Engineer: The target is a bacterial glutaredoxin.

Target sequence: MAKVEIYTWQYCPFCIRAKALLDLKKIDYDEYPIDGNQAEREKMSIRAKGKTTVPQIFINNQSVGGCDELYALEESNQLDNLINQNK

Starting binder: MTPEQRELLWAMIESMVEQIRKDPHNPITEEGIVEAFREFAATQGVTLPAYMERELRRLLREARQ

Predicted complex (target, then binder):
Amino acid sequence: MAKVEIYTWQYCPFCIRAKALLDLKKIDYDEYPIDGNQAEREKMSIRAKGKTTVPQIFINNQSVGGCDELYALEESNQLDNLINQNK
Amino acid sequence: MTPEQRELLWAMIESMVEQIRKDPHNPITEEGIVEAFREFAATQGVTLPAYMERELRRLLREARQ
């Protein structure tokens, strides 16, 4: 199954919204809450090609972007393809 | 609205404003942020109070200055 990771802040409404989509689709994910953690934010930013905001979502180590990008994938029927990788 | 819900909404406002302060060129629009807060409030069975929305918009505009 796909490896899904999301970097979050505890009180970020976009983080809550992104997780709601993943939960609705019954997608398992690892959440990294990084509130106040500069080192973890830097690690996120390196993987996200310089983006510093949360959420940031990765599927099989590929940067998807944030909440809007995740919802756009679902709206274009691409999210299931990413989650269900052909083997 | 319970006092716990009010505290949560204010914590979320502070967190979002801080994110914009740290990245003022973030393309997230003021309208998009307000919509996200309204949506969250609705999931809690409450309406985002007008005074909170007004303060949220004010702080967001200041954060980008």

Analyst: All structures here, and the effect of every replacement, are inferred from computed predictions rather than measured.

Engineer: What does S15Y do? The binder's Ser15, in its first helix, rests against the target's Tyr11.

Analyst: It is computed to be strongly unfavorable, so the starting design stays. The mutant has no reliable placement on the target, but a plausible reason is that a bulky ring cannot fit where the small serine sits.

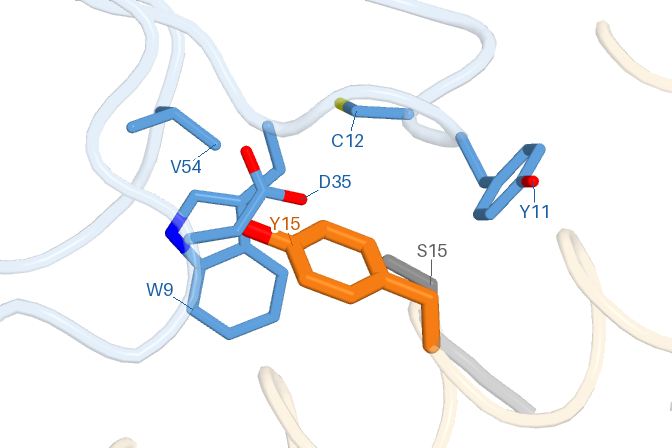
S15Y is laid onto the earlier design's pose, with the old side chain gray, the new one orange, and target residues including Trp9, Tyr11 and Cys12 blue. Throughout, dashed lines are the polar contacts of just the one model drawn; the discussion ignores those that don't recur across predictions.

Engineer: How about L8R with D23A? Leu8 in the binder's first helix touches target Tyr11, and Asp23 in its loop hydrogen-bonds to target Thr52.

Analyst: The pair is computed to be unfavorable and is dropped. The modelled arrangement is too uncertain to read contacts from. Alanine cannot make that side-chain hydrogen bond, and arginine brings charge to a nonpolar contact, so either could be responsible.

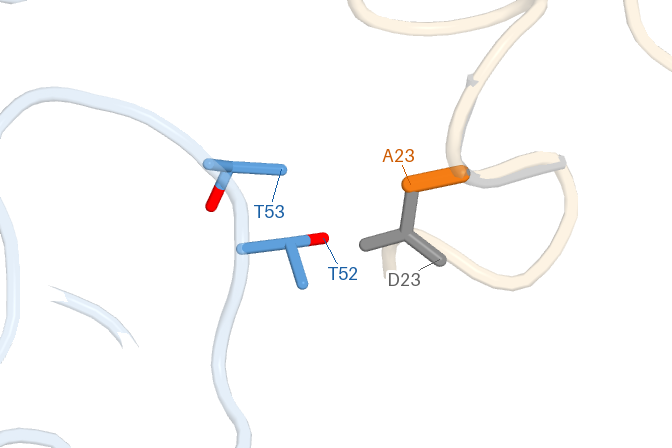
D23A is overlaid on the earlier design's pose beside target Thr52 and Thr53.

Engineer: In the binder's second helix, Phe40 lies against target Ile16. What happens with F40H?

Analyst: This mutant is computed to be highly unfavorable and is set aside. No dependable complex emerges. Histidine is smaller and more polar than phenylalanine, which probably makes it a poor partner for isoleucine's hydrocarbon side chain.

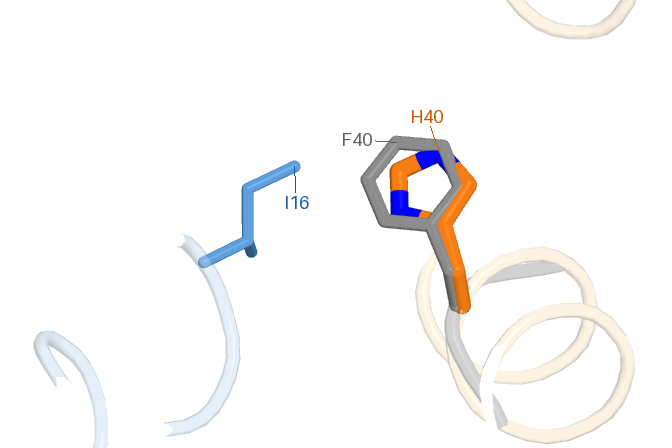
F40H is superimposed on the earlier design's pose near target Ile16.

Engineer: Gly32, in the same helix, only grazes target Phe14. What about G32R?

Analyst: It is computed to be strongly favorable and becomes the best design so far. Arg32 lies against Phe14 and forms a salt bridge with target Asp68, which seems to outweigh the like charge of nearby target Arg17. Elsewhere, binder Ser15 gains a hydrogen bond to the backbone of target Cys12, while binder Ala36 loses contact with target Pro13.

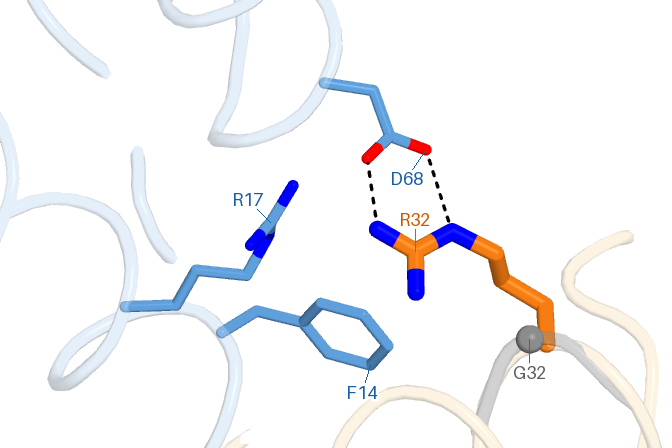
G32R is shown with target Phe14, Arg17 and Asp68.

Engineer: On that background, what do L8R and I33T do? Binder Leu8 touches target Tyr11, and Ile33 in the second helix meets target Phe14.

Analyst: Together they are computed to be unfavorable, and neither is kept. Arg8 still reaches Tyr11, but Thr33 hardly contacts Phe14. Thinner hydrophobic cover on that ring may be the cost, although the two replacements are not separated here.

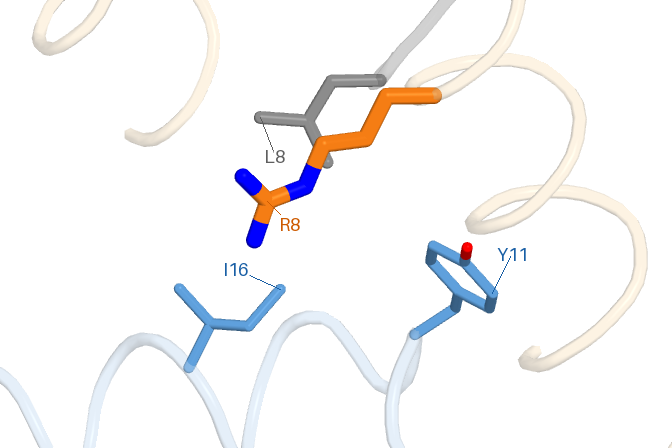
L8R appears beside target Tyr11 and Ile16.

Engineer: Lys22, at the end of the binder's first helix, leans on target Trp9. How does K22Q fare?

Analyst: The replacement is computed to be favorable, so Gln22 joins Arg32 in the best design so far. Glutamine also leans on Trp9, so that contact does not explain the gain. Removing a positive charge near target Arg41 may help.

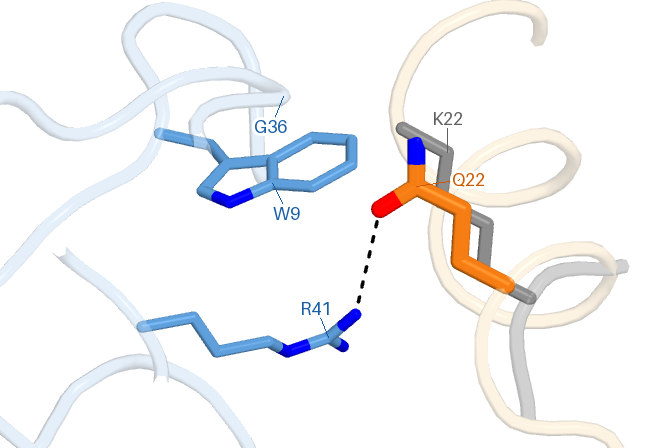
K22Q is shown with target Trp9, Gly36 and Arg41.

Engineer: And Q19E? Gln19, in the binder's first helix, touches target Trp9 and hydrogen-bonds to the backbone of target Val54.

Analyst: That is computed to be very unfavorable, and Gln19 stays. Glutamate keeps the Trp9 contact but loses the hydrogen bond. Though similar in shape, it lacks glutamine's amide donor, and its charge is probably costly to shield from water.

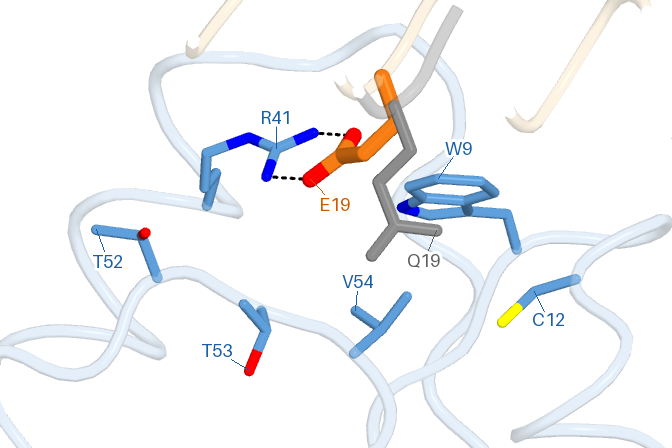
Q19E is drawn among target residues including Trp9, Thr53 and Val54.

Engineer: What about S15P, where the binder's serine sits against target Tyr11?

Analyst: Proline is computed to be strongly unfavorable and is not retained. It contacts target Trp9 instead. Binder Ala11, Met12 and Glu18 lose their respective contacts with target Tyr11, Ile16 and Trp9, despite gains elsewhere at target Thr53 and Pro13. Proline lacks the backbone NH that a helix uses for hydrogen bonding, so it likely distorts this stretch.

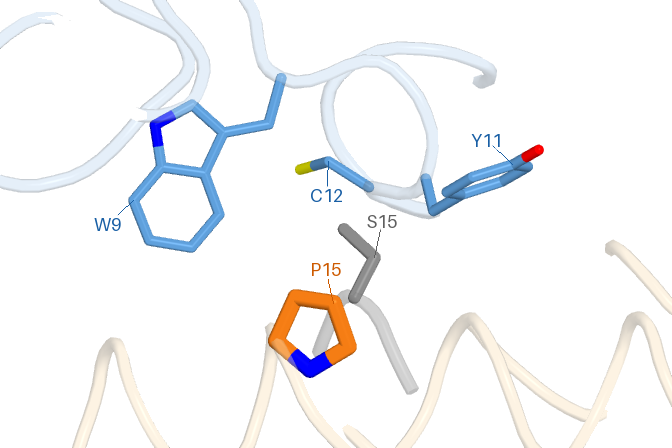
S15P is shown near target Trp9, Tyr11 and Cys12.

Engineer: Binder Arg32 covers target Phe14 and pairs with target Asp68, close to target Arg17. What does R32M do?

Analyst: It is computed to be unfavorable, so arginine remains. Methionine only brushes Phe14 and Asp68. Relieving the repulsion from Arg17 apparently does not make up for the lost salt bridge and looser packing.

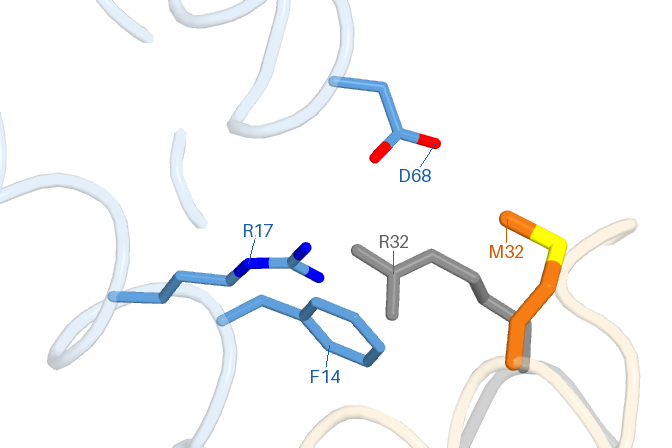
R32M appears with target Phe14, Arg17 and Asp68.

Engineer: How about D23N, where the binder's loop hydrogen-bonds to target Thr52?

Analyst: The effect is computed to be neutral, and Asp23 is kept. Asparagine also bonds to Thr52, which suggests that a small polar side chain can serve here without a negative charge.

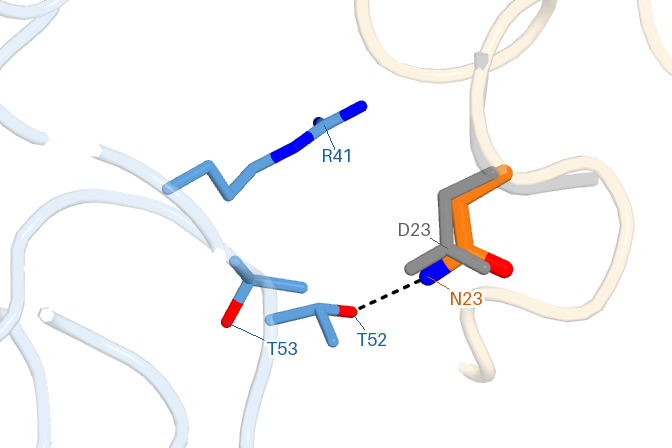
D23N is drawn beside target Arg41, Thr52 and Thr53.

Engineer: Glu39, in the binder's second helix, forms a salt bridge with target Arg17. What comes of E39F?

Analyst: This replacement is computed to be unfavorable, leaving Glu39 in place. Phenylalanine settles against Arg17, but that contact appears to be worth less than a pairing of opposite charges.

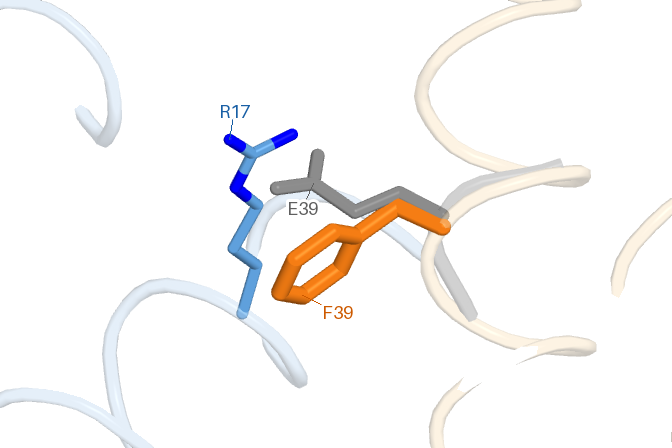
E39F is shown next to target Arg17.

Engineer: What about T2N with A11K? Thr2, near the binder's N-terminus, has no consistent target contact, while Ala11 in its first helix touches target Tyr11.

Analyst: The combination is computed to be favorable, and both enter the best design so far. Asn2 finds no lasting partner, Lys11 lies against Tyr11, and binder Ala36 regains target Pro13. Lysine's longer chain may cover the ring better, but neither replacement can be credited alone.

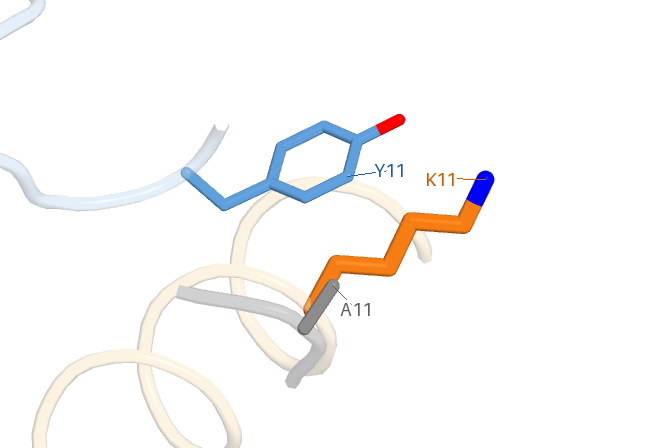
A11K appears beside target Tyr11.

Engineer: With binder Lys11 now against target Tyr11, what does K11V change?

Analyst: It is computed to be roughly neutral, so Lys11 stays. Valine touches Tyr11 too, suggesting that this position needs some hydrocarbon surface more than a positive charge.

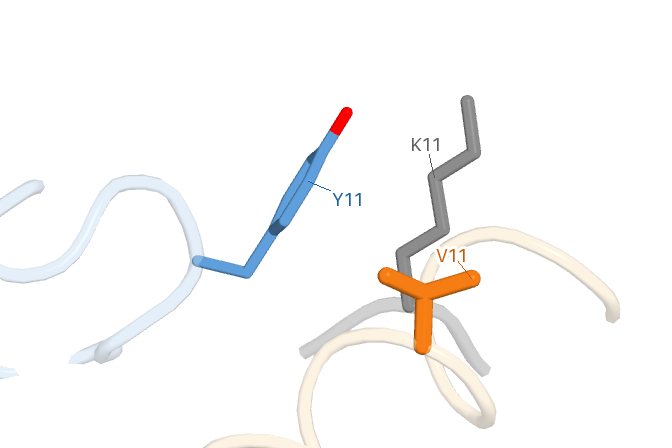
K11V is shown with target Tyr11.

Engineer: Met12, in the binder's first helix, contacts target Tyr11, Pro13 and Ile16. How does M12H fare?

Analyst: The mutant is computed to be highly unfavorable and is discarded. Histidine keeps Tyr11 and Pro13, touches target Cys12 and hydrogen-bonds to its backbone, but misses Ile16. Binder Met16 and Ala36 also lose Pro13. New hydrogen bonds, including ones from binder Ser15 and Asn26, seem unable to replace the nonpolar packing.

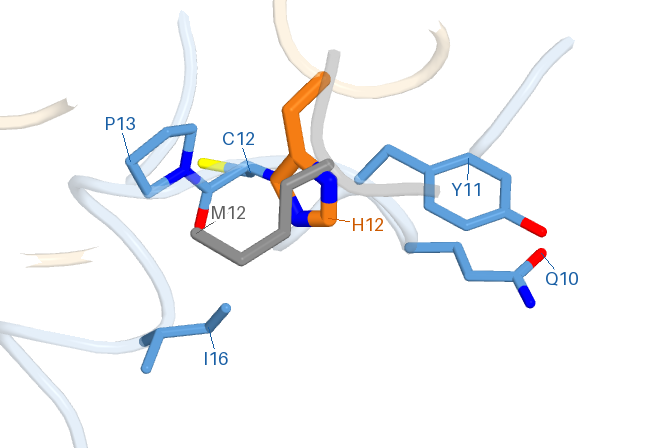
M12H is drawn among target residues including Tyr11, Cys12, Pro13 and Ile16.

Engineer: And M12S, replacing the same methionine against target Tyr11, Pro13 and Ile16?

Analyst: Serine, too, is computed to be strongly unfavorable, so Met12 remains. It hydrogen-bonds to the backbone of Tyr11 but supplies none of methionine's packing. Binder Phe40 picks up Pro13 as binder Met16 and Ala36 lose it. Serine is probably too short and polar to fill this space.

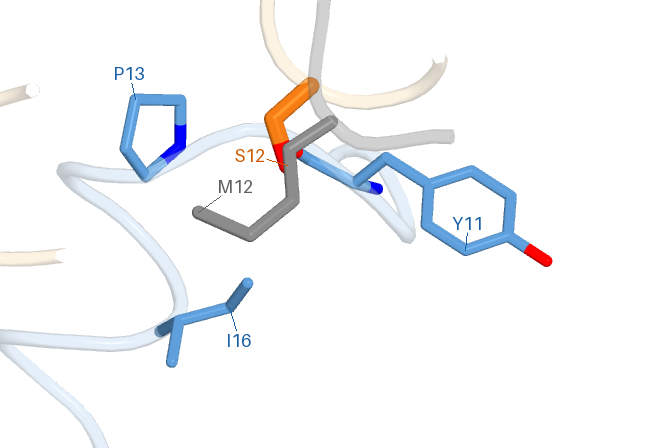
M12S is shown with target Tyr11, Pro13 and Ile16.

Engineer: What about M12I, at that same contact with target Tyr11, Pro13 and Ile16?

Analyst: It is computed to be very unfavorable as well, and is not kept. Isoleucine touches Tyr11 and Pro13 but not Ile16, and binder Phe37 loses Pro13, although binder Ser15 and Gln19 gain contacts. Histidine, serine and isoleucine all miss Ile16, so methionine's flexible reach likely matters beyond hydrophobicity alone.

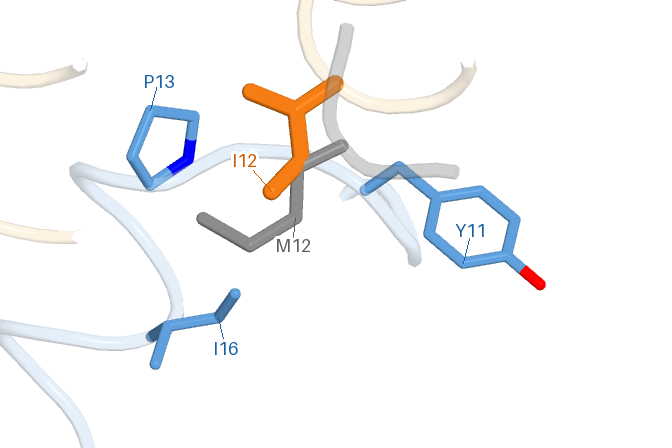
M12I appears near target Tyr11, Pro13 and Ile16.

Engineer: How do S15A and N26V do together? Binder Ser15 touches target Tyr11, and Asn26 in the binder's loop just skims target Thr53.

Analyst: They are computed to be neutral overall, and neither is carried forward. Ala15 keeps the Tyr11 contact, binder Val26 and Gln19 settle against Thr53, and binder Ala36 loses target Pro13. Unlike tyrosine or proline, alanine is both small and suited to a helix, which may explain its tolerance, though the replacements could offset each other.

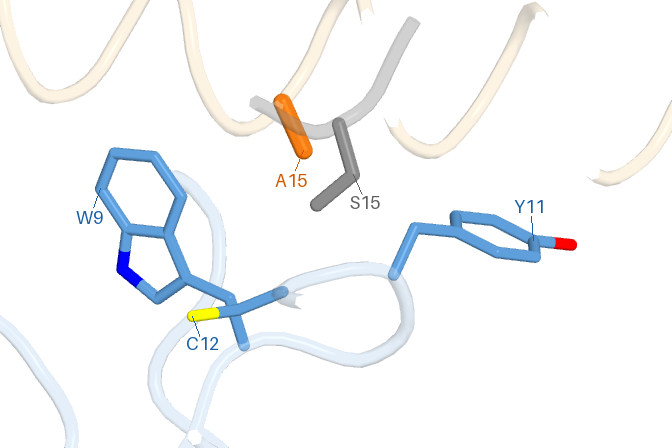
S15A is drawn with target Trp9, Tyr11 and Cys12.

Engineer: What about R32S with A41L? Binder Arg32 engages target Phe14 and Asp68, while Ala41 in the same helix has no regular target contact.

Analyst: This mutant is computed to be unfavorable and is dropped. Ser32 scarcely reaches Phe14 and makes no salt bridge, Leu41 finds no stable target partner, and binder Ala36 loses target Pro13. Losing arginine is the likelier cause, in line with R32M, but A41L may contribute.

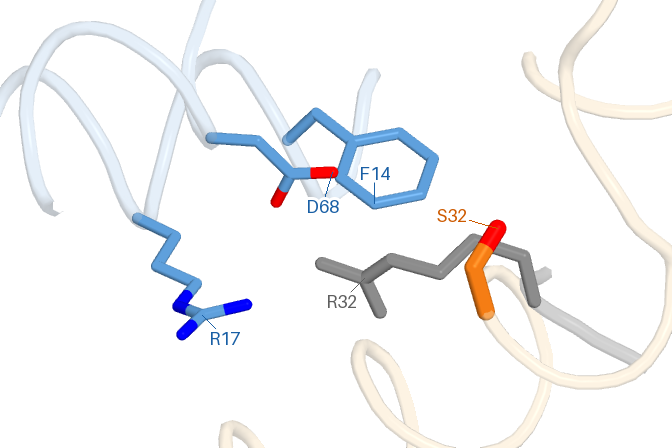
R32S is shown beside target Phe14, Arg17 and Asp68.

Engineer: Which design is best overall?

Analyst: The one carrying T2N, A11K, K22Q and G32R. It is computed to be strongly favorable relative to the start, with a confidently predicted interface.

Its sequence is: MNPEQRELLWKMIESMVEQIRQDPHNPITEERIVEAFREFAATQGVTLPAYMERELRRLLREARQ

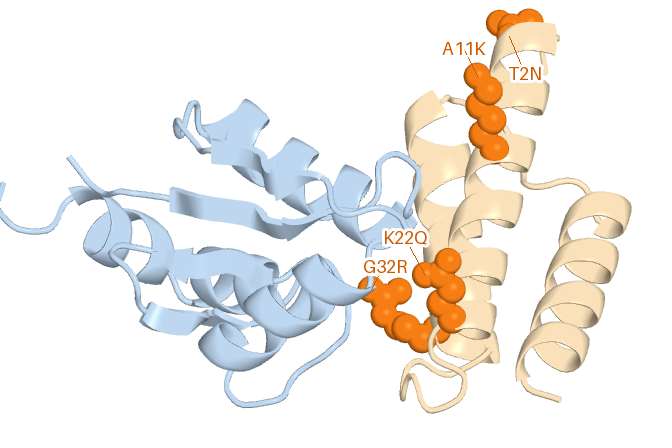
The whole final complex shows the target in pale blue and the binder in pale orange, with side chains that differ from the start as orange spheres.

Engineer: What does this target want from a binder?

Analyst: The predictions favor nonpolar cover over target Tyr11, Pro13, Phe14 and Ile16. On the binder, that means a long, flexible methionine at 12 and a hydrophobic ring at 40, supported by Leu8, Met16, Ile28, Ile33, Ala36 and Phe37. Position 15 appears to need a small, helix-compatible residue, while 11 accepts lysine or valine.

Around that patch, they favor matched charges, with binder Arg32 facing target Asp68 and binder Glu39 facing target Arg17. Beside target Trp9, uncharged glutamine is preferred to glutamate at 19 and to lysine at 22, although Gln19's hydrogen bond to target Val54 does not persist in the final model. Binder position 23 can reach target Thr52 with aspartate or asparagine, and in the final model aspartate also pairs with target Arg41.

The predictions weigh most heavily against a bulky ring or proline at 15, a negative charge at 19, histidine at 40, and polar or shorter branched residues at 12. Giving up the salt bridge at 32 or 39 carries a smaller but clear predicted cost.